Designing a minibinder against guinea pig prolactin

Our target is prolactin from Cavia porcellus: MNAKARGSLLMVLLMSSLLLWKNVASLSHCTAKLAHQTTLPRLLEHATILSDSIHVLTSELCHDFTTLYSQDTDIFSVLRKRCHTASITTPSDKEEILKMKEKDLIILVIYLMRSWDDPLSHLMAQAVHLPEVPLNFMEKSQSIQEKIQQLLEGLKTMARQLGLQVTDYVDYAVWTELAPLNSDKGKDFTDAFHHLCHCLLRDTYKVDSFLKVLKAYVSHDRHK

Our starting binder is: MTLSEVLDMSDEEFAAYLRANPEDAAAFRETLPPEEQVGDDPGDPEFIEAALRRRERLRERRR

Structure prediction before any mutation:
Amino acid sequence: MNAKARGSLLMVLLMSSLLLWKNVASLSHCTAKLAHQTTLPRLLEHATILSDSIHVLTSELCHDFTTLYSQDTDIFSVLRKRCHTASITTPSDKEEILKMKEKDLIILVIYLMRSWDDPLSHLMAQAVHLPEVPLNFMEKSQSIQEKIQQLLEGLKTMARQLGLQVTDYVDYAVWTELAPLNSDKGKDFTDAFHHLCHCLLRDTYKVDSFLKVLKAYVSHDRHK
Amino acid sequence: MTLSEVLDMSDEEFAAYLRANPEDAAAFRETLPPEEQVGDDPGDPEFIEAALRRRERLRERRR
């Protein structure tokens, strides 16, 4: 399906592609080469590998949870419930994504991903209280958290190279839905997990899509 | 409606459900990637087609 002009996604990793640095003899030389090669397209190559992995892992996590706990739940009542990130205005289609300045889209993605630091940490801390934990749930959740932090580091590097100040990308949506997730009662507790997982899936899907559209635009249609 | 019921519906039944339930359709639209969030109206053929593709991806993940 999406095998078109984006097929080199995995092959152009700044940190994993030693071919870009074949002639580098020392750490100081590598550092200088990385500094000179930290262009937006190269950073986006790495970022989209992370965003794709984050989305896939989140999709698996949510599917596993739904399978164990939410088989008889009205799925649309879950989908209609407002996410804490709903206050963040996002482009509603590809045309709107392409109209956004690179700076603004990167700020938006940082905003979305920073909004998950608190609720994801809390979700993992409370998972021990689930009656049954899906297979590999903690491993997947920790991997998602680690990859989000790596993605944030890459996005902040892009922001700095575009001339943004730290104050331009410190915003996040405050998560205030602690009470149901701290509940000791089965259904309210598992419903809170389900809702939070769905919201994370929605936001990670958006981030992956935004970054992939930006990468395609910058790496193919734009001169560096 | 449960996830299993959504996945087991025929294409025609699911499309009819979305047309008849605009709030559910809007919520389902939000599960699509942004580039597939087409159409402003649950009756838009572009939206219905995207929704059916999303459901098929969900079916493929079901064990």

Every structure and every effect on binding here is computed, not measured.

The first mutant combines F14L and R61G, in the binder's second and fourth helices, with E30R in its third. Phe14 grazes the target's Phe76, Glu30 its Arg202 and Lys206, and Arg61 hydrogen-bonds to its Ser59 and His63. The computed result is strongly negative for binding, so the start remains our incumbent. No reliable pose emerges. Charge repulsion at position 30 is plausible, but we cannot single it out.

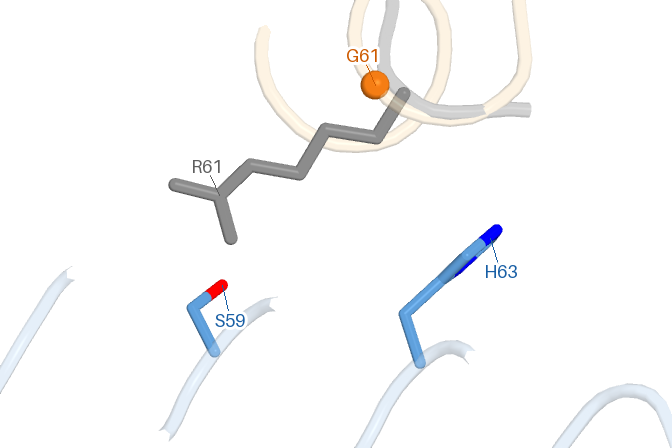
R61G near the target's Ser59 and His63, with the mutant laid onto the earlier pose (old side chain gray, new orange, target residues blue). Each close-up shows one of several predicted models, with close polar atoms joined by dashes; the description keeps to bonds found in a majority of the models.

Next we look at R54W, in helix 4, where the arginine brushes the target's Leu201 and Tyr205. The prediction is reduced binding. The tryptophan only skims the target's Ile75, and the binder's Phe28 loses its packing on the target's Phe76, which may be the cost.

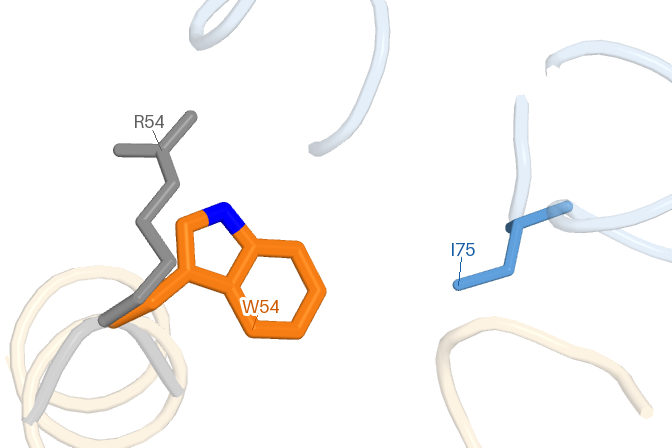
R54W and the target's Ile75, with the old binder laid onto the new pose.

Q37R changes a loop glutamine lying lightly against the target's Ser92 and Asp93. Its predicted binding is judged better, and it becomes the incumbent. The arginine keeps those faint contacts and also brushes the target's Lys206. Attraction to Asp93 might help, though the contacts explain little.

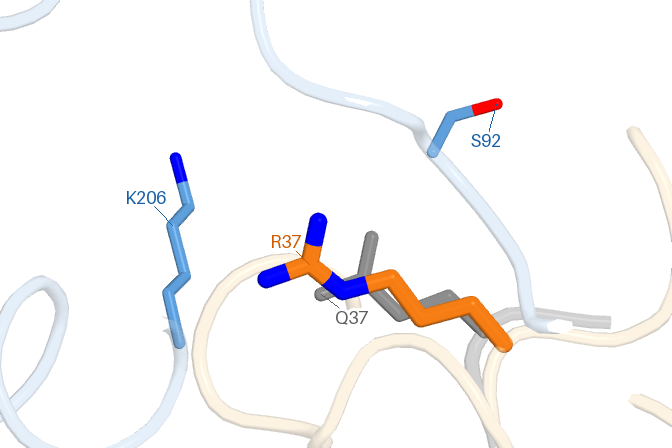
Q37R with the target's Ser92 and Lys206.

On this background we revisit R54W, with Arg54 just reaching the target's Tyr205. The mutant is modelled as a weaker binder than the incumbent. The tryptophan finds no lasting partner, and Phe28 again leaves the target's Phe76, suggesting a disturbance beyond the substituted site.

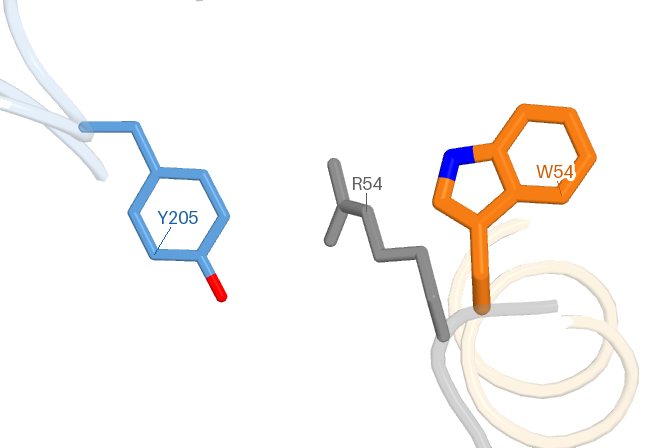
R54W with the target's Tyr205.

Now take F28A with P33H. Phe28, in helix 3, rests on the target's Phe76, and Pro33, in the following loop, on its Tyr205. The pair leaves the predicted hold much looser. Histidine reaches Tyr205 and Ser209, but alanine hardly meets Phe76, and the binder's Glu35 loses its hydrogen bond to Ser209. Removing either aromatic packing or proline's rigidity could be responsible.

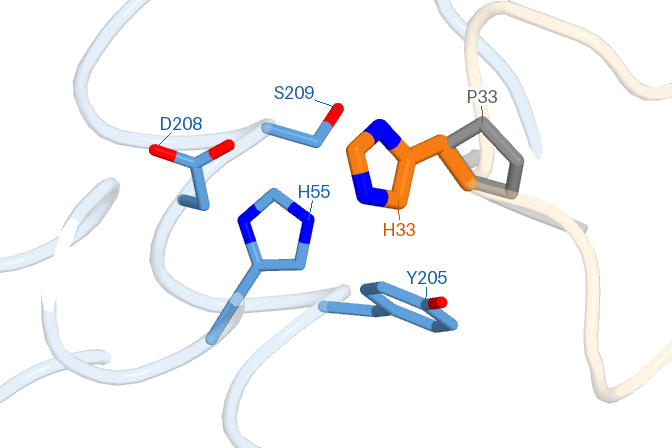
P33H with the target's His55, Tyr205, Asp208 and Ser209.

Y17K, T31N and P34V come together. Tyr17, in helix 2, contacts the target's Phe76, and Thr31 its Leu79. Pro34 nestles among its Asp93, Ile97, Lys206, Ser209 and Phe210, with a backbone hydrogen bond to Lys94. The computed effect on binding is negative. Asparagine keeps Leu79, but lysine abandons Phe76, and valine loses Lys206 and the backbone bond. Either loss could matter.

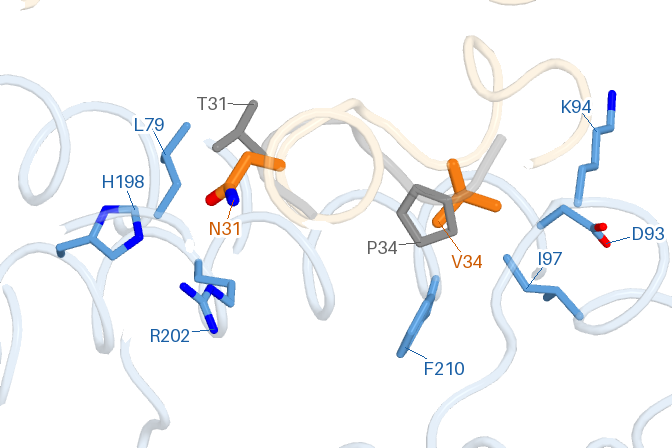
P34V and T31N with the target's Leu79, Asp93, Lys94, Ile97 and Phe210.

We turn to R37S with R57I. Arg37 lightly contacts the target's Ser92, Asp93 and Lys206, while Arg57, in helix 4, hydrogen-bonds to its Tyr205. Binding is predicted to stay about level, and the incumbent stands. Serine just reaches Asp93 and isoleucine has no stable partner. A new salt bridge from the binder's Glu30 to the target's Arg202 may compensate.

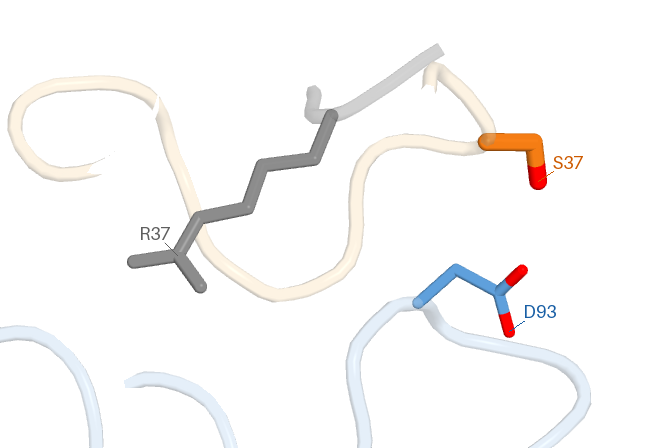
R37S and the target's Asp93, with the old binder laid onto the new pose.

L32V and E35D both shorten loop side chains. Leu32 grazes the target's Tyr205, and Glu35 lies against its Lys94 and hydrogen-bonds to its Ser209. Modelled binding is better, so both are carried forward. Valine still grazes Tyr205, while aspartate adds packing on Val213 and a backbone hydrogen bond to Ser209. The binder's Arg37 now bonds to the backbone of the target's Ser92. The loop probably seats more snugly, though neither substitution is tested alone.

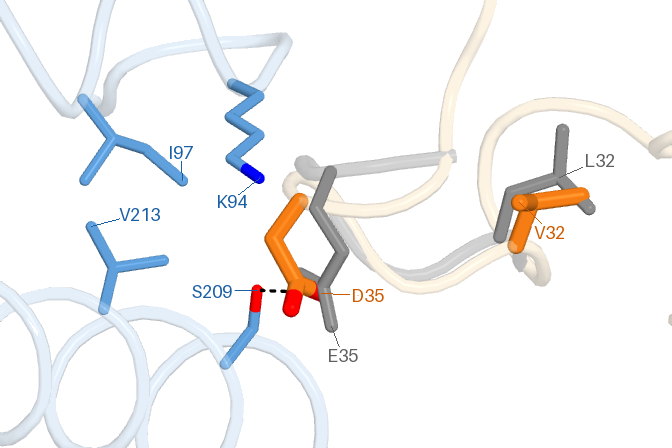
E35D and L32V with the target's Lys94, Ile97, Ser209 and Val213.

R57H replaces the arginine that hydrogen-bonds to the target's Tyr205. The mutant is a roughly equivalent binder by prediction, and we keep the incumbent. Histidine makes no lasting contact, so, as isoleucine also suggested, that bond seems dispensable.

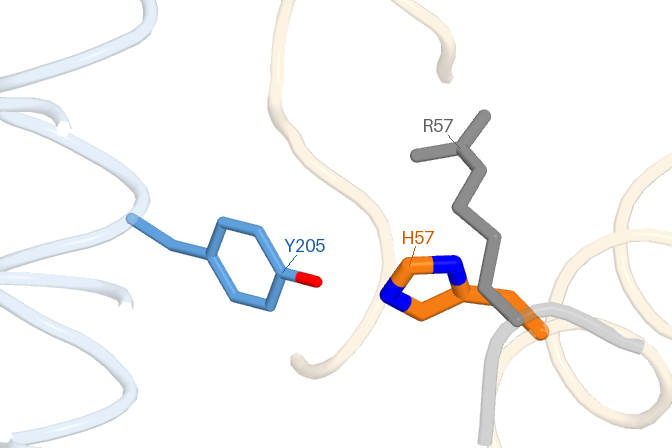
R57H with the target's Tyr205.

Consider A27I, T31L and P33V. Ala27 and Thr31 sit on the target's Leu79, and Pro33 on its Tyr205. Together the substitutions leave the modelled grip far looser. Isoleucine spreads onto Phe76 and Arg80 and leucine keeps Leu79, but the pose shifts. Valine lands on the target's Ser59 and Leu201, and the binder's Pro34 loses Lys94, Lys206 and Ser209. Extra bulk or the missing proline may unseat the loop.

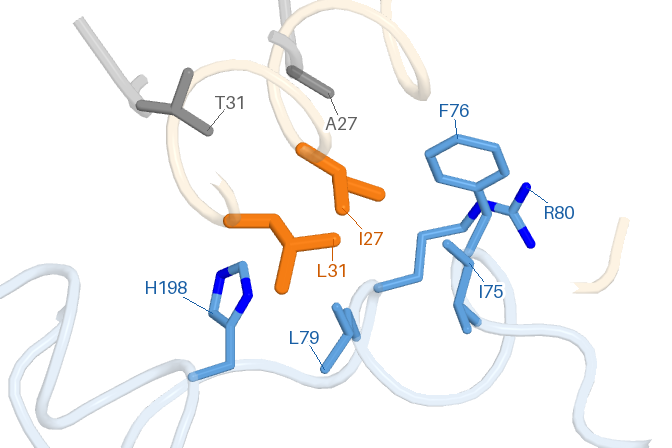
A27I and T31L with the target's Ile75, Phe76, Leu79, Arg80 and His198.

E30V alters a helix 3 glutamate that only brushes the target's Arg202. The computed outcome is sharply negative for binding. Valine actually packs against Arg202, so lost contact is no explanation. More likely this basic patch favors a negative charge, which also fits E30R, although valine's poor fit in helices could contribute.

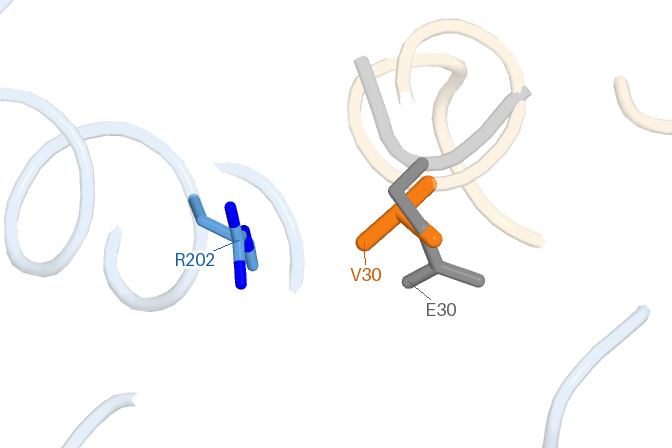
E30V with the target's Arg202.

Now we pair R54W with R61L. Arg54 by this point packs against and hydrogen-bonds to the target's Tyr205, and Arg61 bonds to its Ser59. The call is enhanced predicted binding, and this is our new incumbent. Tryptophan lies against Tyr205, while leucine skims Ser59 and Tyr205. Aromatic packing may help, but R54W alone lost on earlier backgrounds, so any benefit may depend on Leu61 or the altered loop.

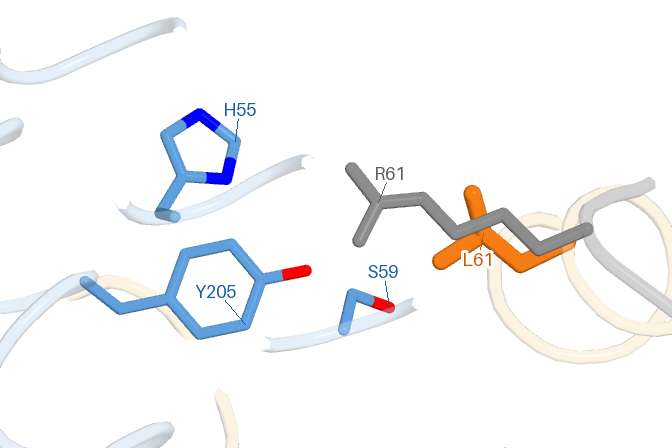
R61L with the target's His55, Ser59 and Tyr205.

R37Q restores the original glutamine where arginine hydrogen-bonds to the backbone of the target's Ser92. Its computed binding is judged worse. Glutamine contacts Asp93 but lacks that bond, and the binder's Trp54 comes off the target's Tyr205. Arginine's reach and charge may explain its edge over glutamine, though the level result with R37S and R57I suggests it is not essential.

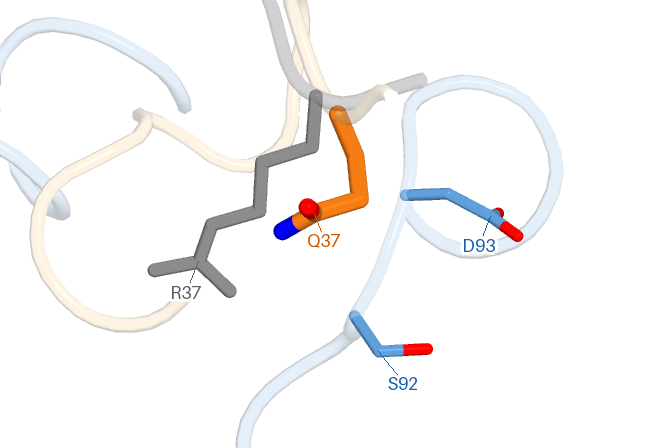
R37Q with the target's Ser92 and Asp93.

Next come F28Q and P34A. Phe28 leans on the target's Phe76, and Pro34 on its Lys206, Ser209 and Phe210. We get a weaker predicted binder than the incumbent. Glutamine only grazes Phe76 and Leu79. Alanine keeps the backbone bond to the target's Lys94 but trades proline's packing for Asp93 and Ile97. Both rings probably supplied useful nonpolar surface.

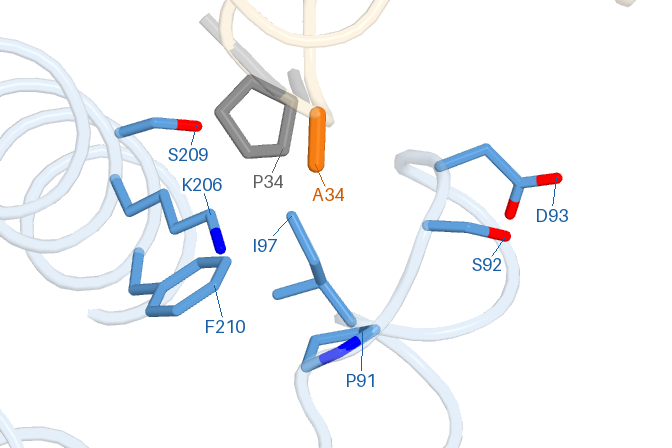
P34A with the target's Asp93, Ile97, Lys206, Ser209 and Phe210.

Y17H, F28W and E56R change two aromatics touching the target's Phe76 and a helix 4 glutamate with no steady partner. They leave the predicted hold tighter, and all are kept. Histidine and tryptophan both stay on Phe76, Arg56 remains unengaged, and the binder's Val6 gains the target's Ile75. The larger tryptophan ring may cover Phe76 better, but the credit belongs to the set.

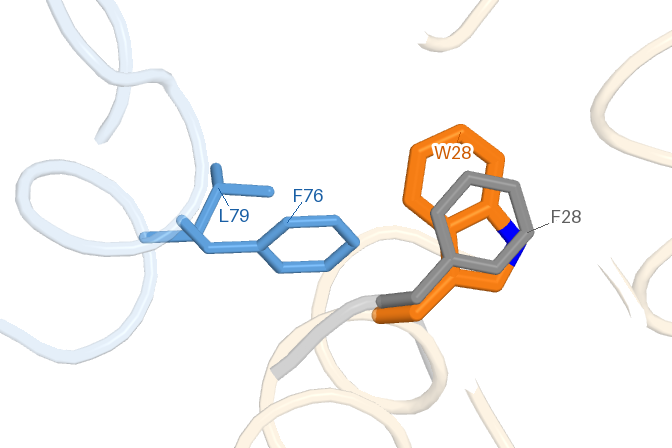
F28W with the target's Phe76 and Leu79.

E23A and D24N remove acids from helix 3. Glu23 grazes the target's Arg80, while Asp24 forms a salt bridge with it and contacts Phe76. The computed effect on binding is essentially flat, so the incumbent stays. Alanine still grazes Arg80, and asparagine keeps Phe76 and hydrogen-bonds to Arg80, which apparently suffices.

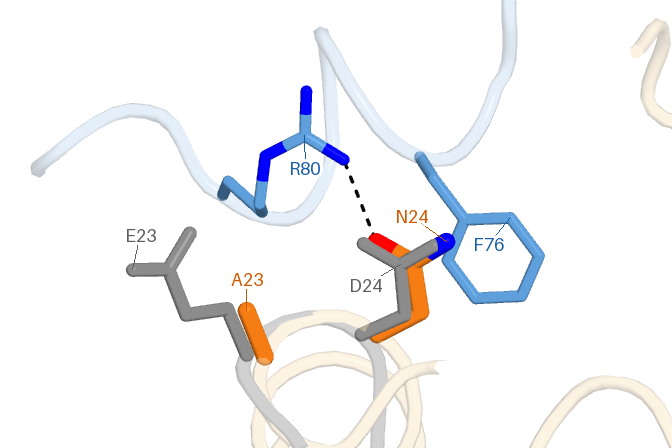
D24N and E23A with the target's Phe76 and Arg80.

Our best design therefore carries Y17H, F28W, L32V, E35D, Q37R, R54W, E56R and R61L. It has a confidently modelled interface and is predicted to bind far better than the start: MTLSEVLDMSDEEFAAHLRANPEDAAAWRETVPPDERVGDDPGDPEFIEAALRWRRRLRELRR

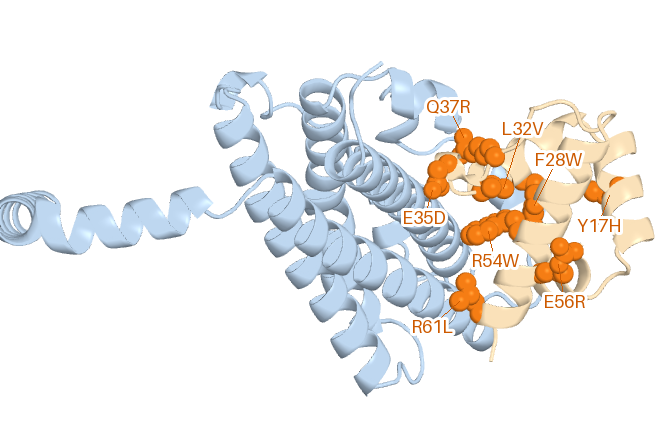
The final complex, with the target pale blue, the binder pale orange and side chains that differ from the start as orange spheres.

So what does this prolactin want? Around its Ile75, Phe76 and Leu79, the predictions favor aromatic rings at binder positions 17 and 28, supported by Met1, Leu3 and Val6, with small residues at 27 and 31. Its Arg80 accepts either aspartate or asparagine at 24. Along its Tyr205 to Val213 stretch, they favor a loop with prolines at 33 and 34 and a short acid at 35 bonding to Ser209. They also favor glutamate at 30 near its Arg202, arginine over glutamine at 37 near its Ser92, and tryptophan at 54 against its Tyr205, though only in the later design with Leu61. Position 57 appears tolerant.

The predictions argue against removing the acid at 30 and, less certainly because these substitutions came in groups, against losing the rings on Phe76, enlarging 27 and 31, or replacing either proline.